A largely nonpolar protein surface poses a chemical problem: a binder must displace water with closely fitting side chains while leaving no buried polar group without a partner. The site considered here, on a metal-binding protein from Christensenella, is such a surface, built from strands, helices and loops.

Target sequence: MFCAPVKVPGINFYPELRPLCEMNNCGCFATNWGCPPGCGSVDTLSAKVRAYPLGLVYQYVGKLADSFDVEGMMETNRVFNGITLAIKDYLSKNCSDFLVLGAGKCNICETCTYPDAPCRFPDLTNVSVEACGINVSELCSQCGLDYIHGPNTVTNTGLILYHDTSL

Starting minibinder, 85 residues: RSMLLRLHVFFLRLASKMAKESGKPIYFSMKLSKNFILRIPFFEPKDGEDGEEITNKLMDKIEAIAENDDLSDDEIMEKLRKLGQ

This is the structural model for those sequences.
Amino acid sequence: MFCAPVKVPGINFYPELRPLCEMNNCGCFATNWGCPPGCGSVDTLSAKVRAYPLGLVYQYVGKLADSFDVEGMMETNRVFNGITLAIKDYLSKNCSDFLVLGAGKCNICETCTYPDAPCRFPDLTNVSVEACGINVSELCSQCGLDYIHGPNTVTNTGLILYHDTSL
Amino acid sequence: RSMLLRLHVFFLRLASKMAKESGKPIYFSMKLSKNFILRIPFFEPKDGEDGEEITNKLMDKIEAIAENDDLSDDEIMEKLRKLGQ
Repeated sequence: MFCAPVKVPGINFYPELRPLCEMNNCGCFATNWGCPPGCGSVDTLSAKVRAYPLGLVYQYVGKLADSFDVEGMMETNRVFNGITLAIKDYLSKNCSDFLVLGAGKCNICETCTYPDAPCRFPDLTNVSVEACGINVSELCSQCGLDYIHGPNTVTNTGLILYHDTSL
Repeated sequence: RSMLLRLHVFFLRLASKMAKESGKPIYFSMKLSKNFILRIPFFEPKDGEDGEEITNKLMDKIEAIAENDDLSDDEIMEKLRKLGQ
């Protein structure tokens, strides 16, 4: 597990990343409330991020048996999603204003209500750092974290957004 | 306590819990600046050690540092850094 602080005004936003996601290369576009278009426009998401002065980048690194270890990649994402939920639970009890971004699609429900009904758990919906128009490789470099942690590994990266208050 | 320090202590608690639940080593690393890196191994026994016992002892030291109201935020972070060496 790795983390490092960033200053939000230093984060760059790339609206042009949204059309690449809409090509549906990952298969997740329009399948859940956490992915586009259900998560909202890049302009709306990036404005929410920019409302915070401070961020904490967090990572989980899984080891893979080889470069084709899909099960290891899925296990790493499952563990990372558990970390993201644990952060949200902690901050909901200890912070009045925060935003937590994760990695990949939302997997909270076995079957998502998108598009037929509102999200069952709007406070827990997983929205990725990339969905906000943020280049994750650049973000990692800005805070001095590796985007890739060596051979036969997979890294999931998220971002916690907060105020420096004593509440 | 600053939110950054509170989040650091939260991650230490989470990493310890994950290590004990899995019975496997979890390494927590935090980069605070170019010259300030915190790195703590949980559940990494040496010969003859019980991994849960060493993890619990390490967390007891972390909690004692984090809960000491006489320490500033900077003093807490420095003590945690030294503990991870």

All structures are models, and each effect on binding comes from a calculation on the interface, not from an experiment.

At the start, the binder's first helix lays Leu7, Phe10, Phe11, Leu14 and Met18 across a target patch that includes Leu56, Ile83, Ala86, Ile87 and Ile160. The binder's first strand pairs with the target's N-terminal strand through backbone hydrogen bonds.

Round 1 swaps Lys31 to Asn in that binder strand, and predicted binding moves neither up nor down. Both residues hydrogen-bond to the backbone of target Cys3 and Gly144, which may explain why losing the packing against Gly144 costs little. Lys31 stays.

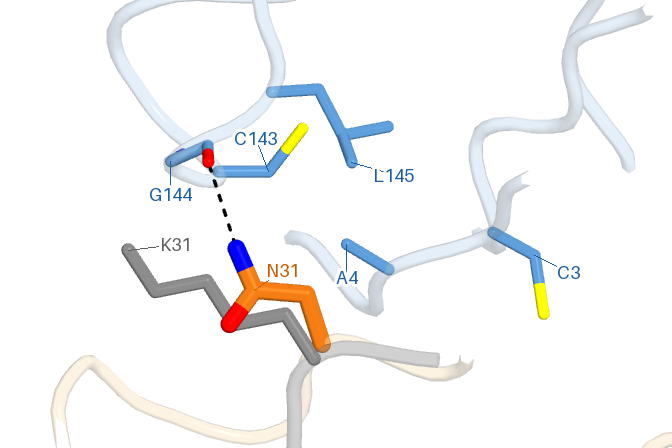
Lys31 to Asn near target Cys3 and Gly144, with the old side chain gray, the new one orange and target residues blue. Here and below, any dashes link polar atoms that lie close in one sampled model; the text follows the consensus of the predictions, so the two can differ.

Round 2 changes Arg6 to Lys in the first helix, and the variant is predicted to bind about as well. Arginine hydrogen-bonds to the backbone of target Asn94, whereas lysine only grazes Tyr90, so that bond appears dispensable. The swap is not kept.

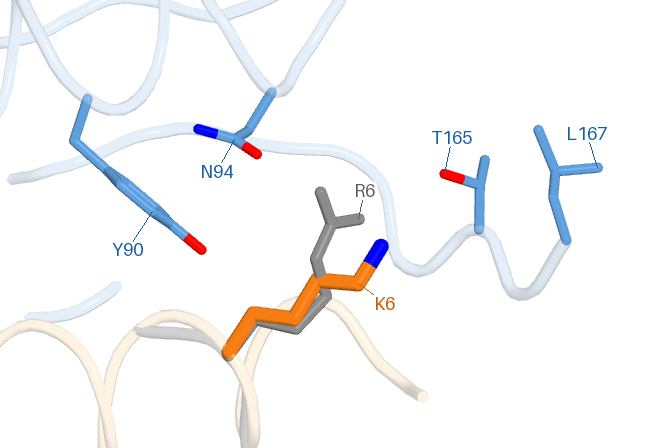
Arg6 to Lys, with target Tyr90 and Asn94.

Round 3 combines Arg6 to Val, Phe11 to Tyr and Arg39 to Phe. Carrying these, the binder is expected to attach less firmly. Val6 rests against target Tyr90 and Leu167, while position 39, in the second strand, makes no lasting contact either way. Tyr11 hydrogen-bonds to the backbone of target Gln59, but both it and binder Leu7 lose contact with Leu56 and Ile160. The hydroxyl may draw the ring out of its nonpolar seat, although no swap is isolated. All three are dropped.

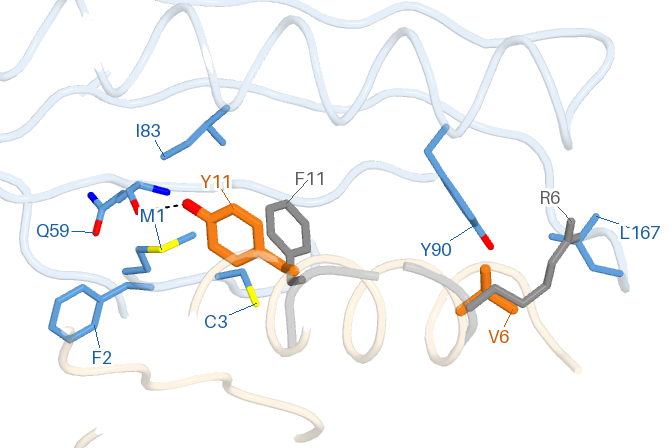
Phe11 to Tyr and Arg6 to Val, with target Gln59, Ile83, Tyr90 and Leu167.

Round 4 swaps Leu32 to Asp in the first strand, and modelled binding improves. Either residue only brushes target Pro5. Binder Leu4 gains packing against Pro5 and Lys31 trades target Gly144 for Ala4, while binder Met30 leaves Cys3. These shifts do not clearly explain the gain, but the variant becomes the best design so far.

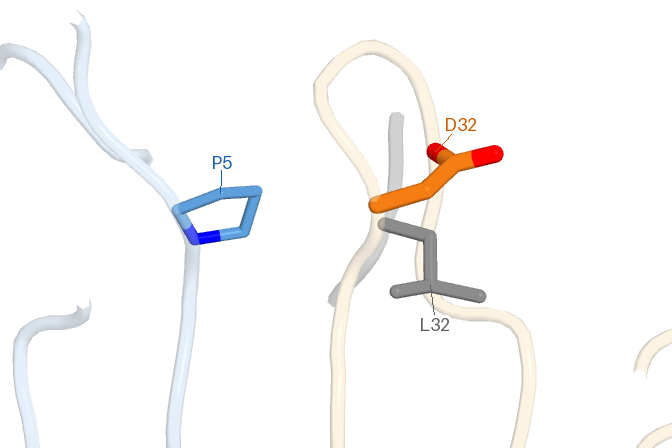
Leu32 to Asp beside target Pro5.

Round 5 changes Leu14 to Phe in the first helix, a variant expected to come out behind the best design so far. The ring keeps leucine's contacts with target Ile83 and Ala86 and adds Met1. It may simply be too bulky here, since touching more residues need not mean fitting better. Leu14 stays.

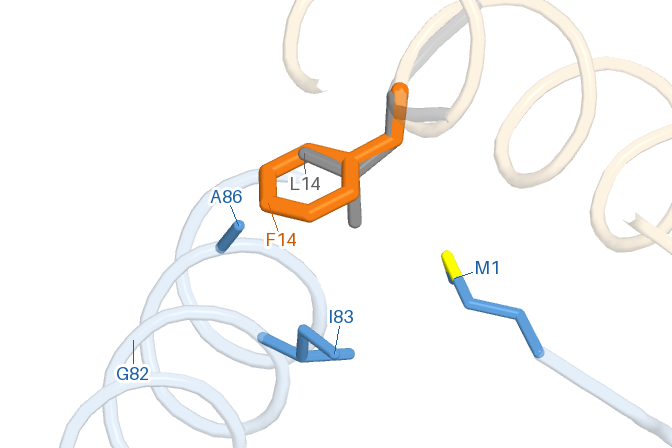
Leu14 to Phe, with target Met1, Ile83 and Ala86.

Round 6 evaluates the neighbouring Ala15 to Glu, and computed binding is weaker. Alanine scarcely reaches target Met1; glutamate presses against it, and binder Met18 and Ile26 lose their hold on it. A charged group probably displaces better nonpolar partners, and Ala15 is retained.

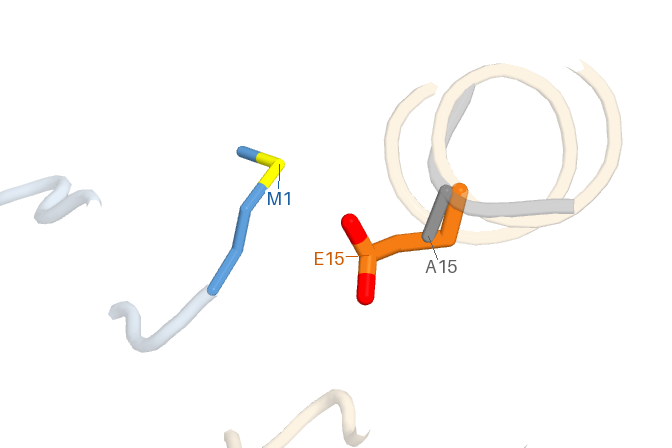
Ala15 to Glu beside target Met1.

Round 7 combines Phe10 to Gly, Ser29 to Asp and Lys31 to Arg, and the predicted direction of binding is downward. Asp29 preserves serine's contacts, while Arg31 keeps the strand pairing and packs against target Leu145 instead of Ala4. Glycine, however, gives up the ring's contacts with target Ala86, Ile87 and Tyr90, and it generally destabilizes helices. It is the likeliest cause, though unproven, and the set is discarded.

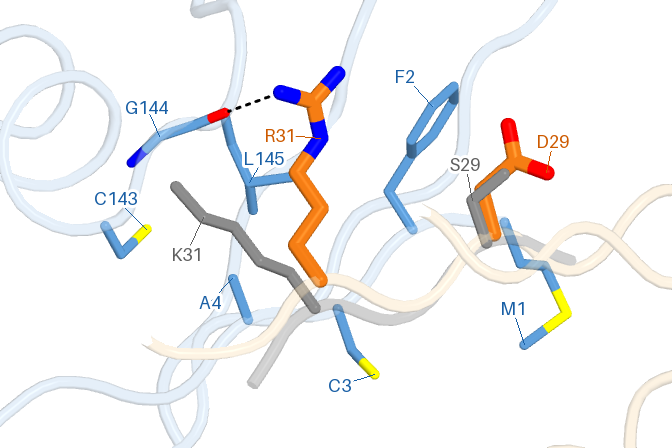
Lys31 to Arg and Ser29 to Asp, with target Met1, Phe2, Cys3, Gly144 and Leu145.

Round 8 swaps Phe36 to Arg in the second strand, and this variant is predicted to bind better. Neither residue touches the target steadily, and binder Ile26 loses its contact with Met1, so the contacts leave the result unexplained. Arg36 joins Asp32 in the best design so far.

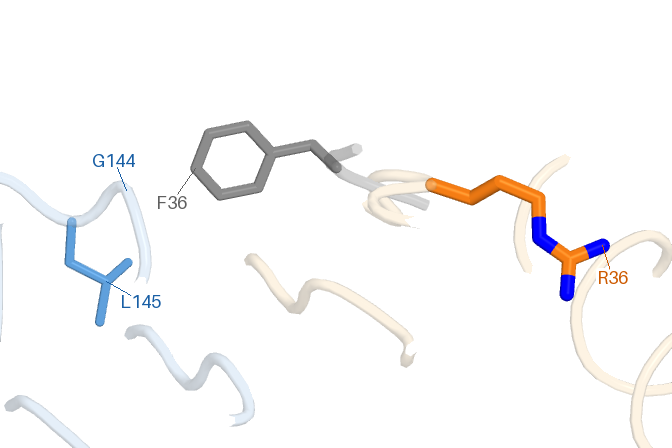
Phe36 to Arg, with target Gly144 and Leu145.

With Phe28 to Trp in round 9, the binder is expected to hold less firmly. On the pairing strand, the larger ring adds target Phe2 to the existing contacts with Met1 and Cys3, and binder Ile26 regains Met1. Accommodating the indole may cost more than these contacts return. The swap is dropped.

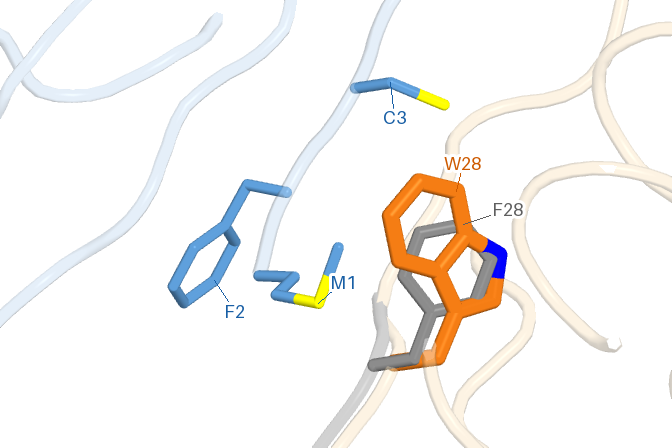
Phe28 to Trp, with target Met1, Phe2 and Cys3.

Round 10 combines Arg6 to Thr, Phe28 to Ile and Lys31 to Phe, and predicted binding is improved. Thr6 exchanges the bond to target Asn94 for packing against Tyr90 and Leu167. Ile28 keeps target Met1 but releases Cys3. Phe31 loses a hydrogen bond to target Gly144, stays paired with Cys3, and lies against Phe2, Ala4 and Leu145. A ring plausibly suits these nonpolar neighbours better than lysine does, but the credit belongs to the set, and all three are carried forward.

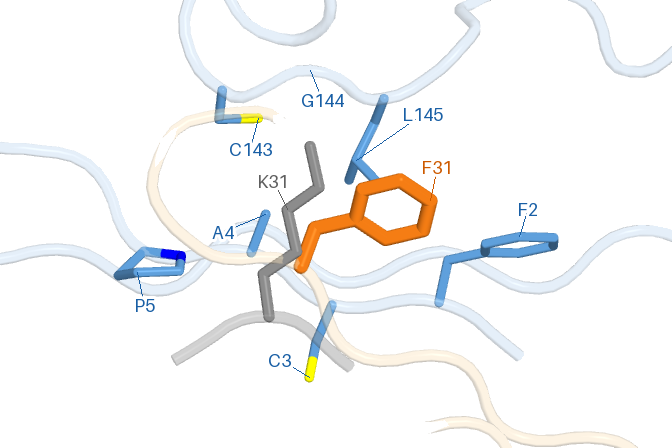
Lys31 to Phe, with target Phe2, Cys3, Ala4 and Leu145.

Round 11 changes Tyr27 to Arg, which is expected to come out level with the best design so far. Both residues bond to target Met1 through the backbone, probably making the side chain secondary. A few contacts loosen elsewhere without evident cost. Tyr27 stays.

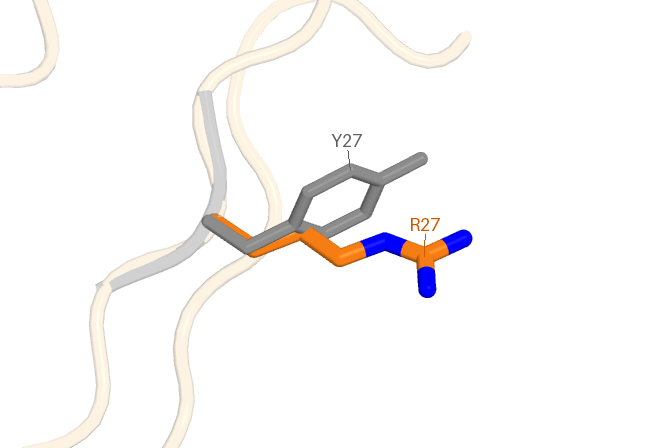
Tyr27 to Arg, with no target residue near enough to draw.

Round 12 evaluates Thr6 to Met, and computed binding is about as strong. Methionine keeps target Leu167 but loses Tyr90, again suggesting that this helix position is tolerant. Thr6 remains.

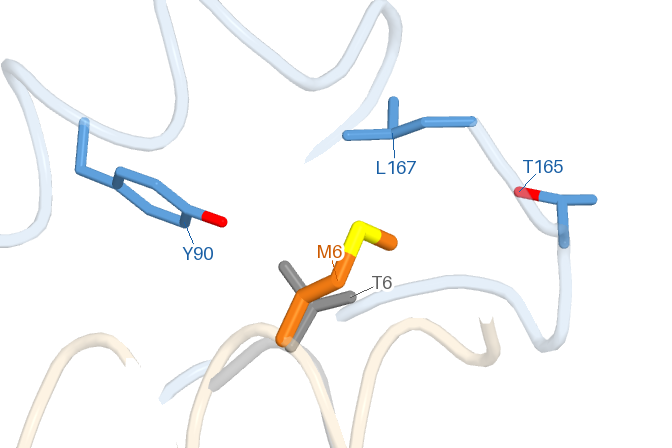
Thr6 to Met, with target Tyr90, Thr165 and Leu167.

Round 13 swaps Met3 to Leu near the start of the helix, with no clear shift in predicted binding. Both pack against target Tyr162 and Leu167 and share a backbone hydrogen bond with Thr165. These similarly sized nonpolar residues seem interchangeable, and Met3 is retained.

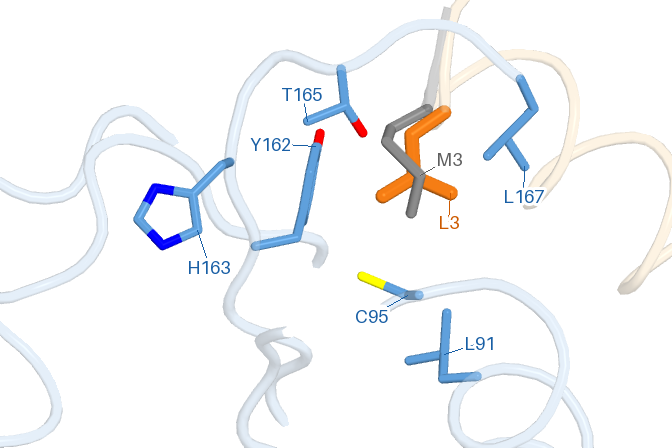
Met3 to Leu, with target Tyr162, Thr165 and Leu167.

Round 14 combines Met3 to Tyr, Phe10 to Val and Ile26 to Leu, and the variant is predicted to bind worse. Tyr3 gains target Cys95 but loses the bond to Thr165, while Leu26 still meets target Met1. Val10 reaches only Tyr90, abandoning target Ala86 and Ile87. As in round 7, shrinking Phe10 is a plausible but unisolated cause. None of these swaps is kept.

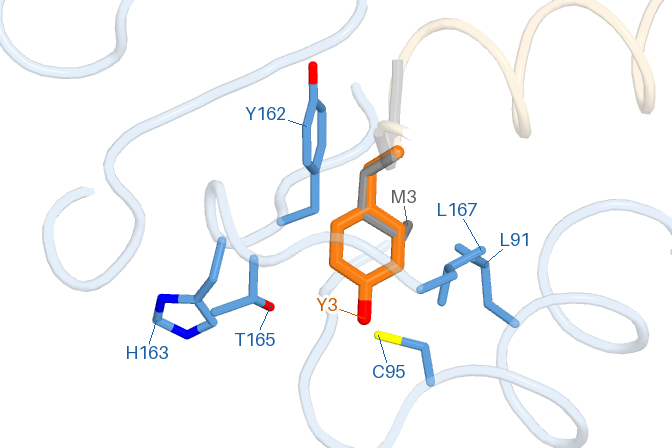
Met3 to Tyr, with target Cys95, Tyr162, Thr165 and Leu167.

Carrying Arg1 to His in round 15, the binder is expected to attach about as firmly. Its N-terminal residue loses a backbone hydrogen bond to target Leu167 and merely skims Ser166 and Leu167. A bond between two chain ends may be too mobile to matter much. Arg1 stays.

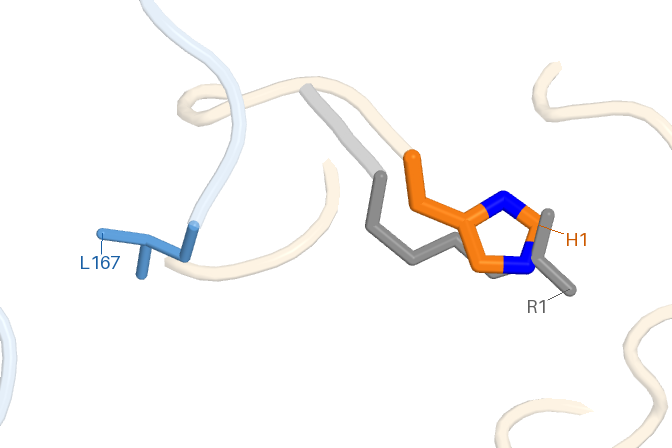
Arg1 to His beside target Leu167.

Round 16 swaps Lys34 to Ala in a binder loop, and modelled binding is impaired. Lysine lies against target Gln142 and Gly144, whereas alanine makes no lasting contact, so the longer reach appears useful. Lys34 is retained.

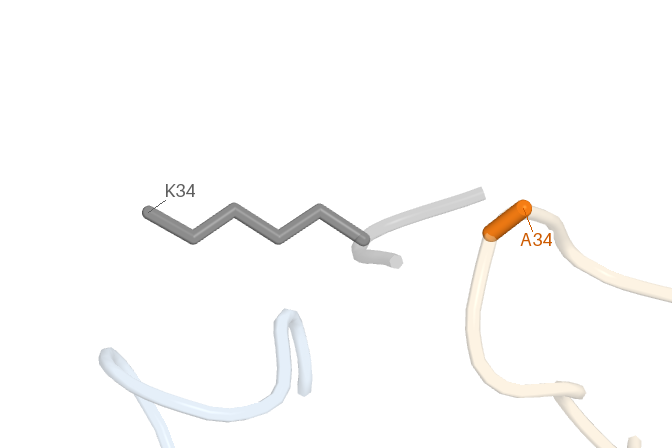
Lys34 to Ala, with the old binder laid onto the new pose and no target residue near enough to draw.

The best design overall comes from round 10 and carries Arg6 to Thr, Phe28 to Ile, Lys31 to Phe, Leu32 to Asp and Phe36 to Arg. It is predicted to bind far better than the start, with a confidently modelled interface.

Final sequence: RSMLLTLHVFFLRLASKMAKESGKPIYISMFDSKNRILRIPFFEPKDGEDGEEITNKLMDKIEAIAENDDLSDDEIMEKLRKLGQ

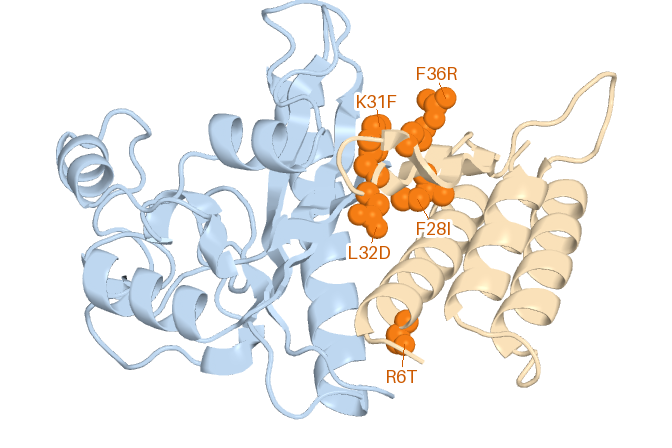
The final complex, with the target pale blue, the binder pale orange and the changed side chains as orange spheres.

The predictions favor a nonpolar helix beside a paired strand. On the binder's helix, they favor Met or Leu at position 3, with Leu7, Phe10, Phe11, Leu14 and Met18 covering the hydrophobic patch and a small Ala15 leaving room for target Met1. On the strand, positions 27, 29 and 31 supply backbone hydrogen bonds, and Ile28 and Phe31 are favored as a set with Thr6. A long Lys34 is preferred, as are Asp32 and Arg36 for reasons the contacts do not reveal. Positions 1, 6 and 27 tolerate some variation. The predictions argue against bulkier rings at 14 and 28, glutamate at 15 and alanine at 34, and, less certainly, against a smaller residue at 10 or a hydroxyl at 11.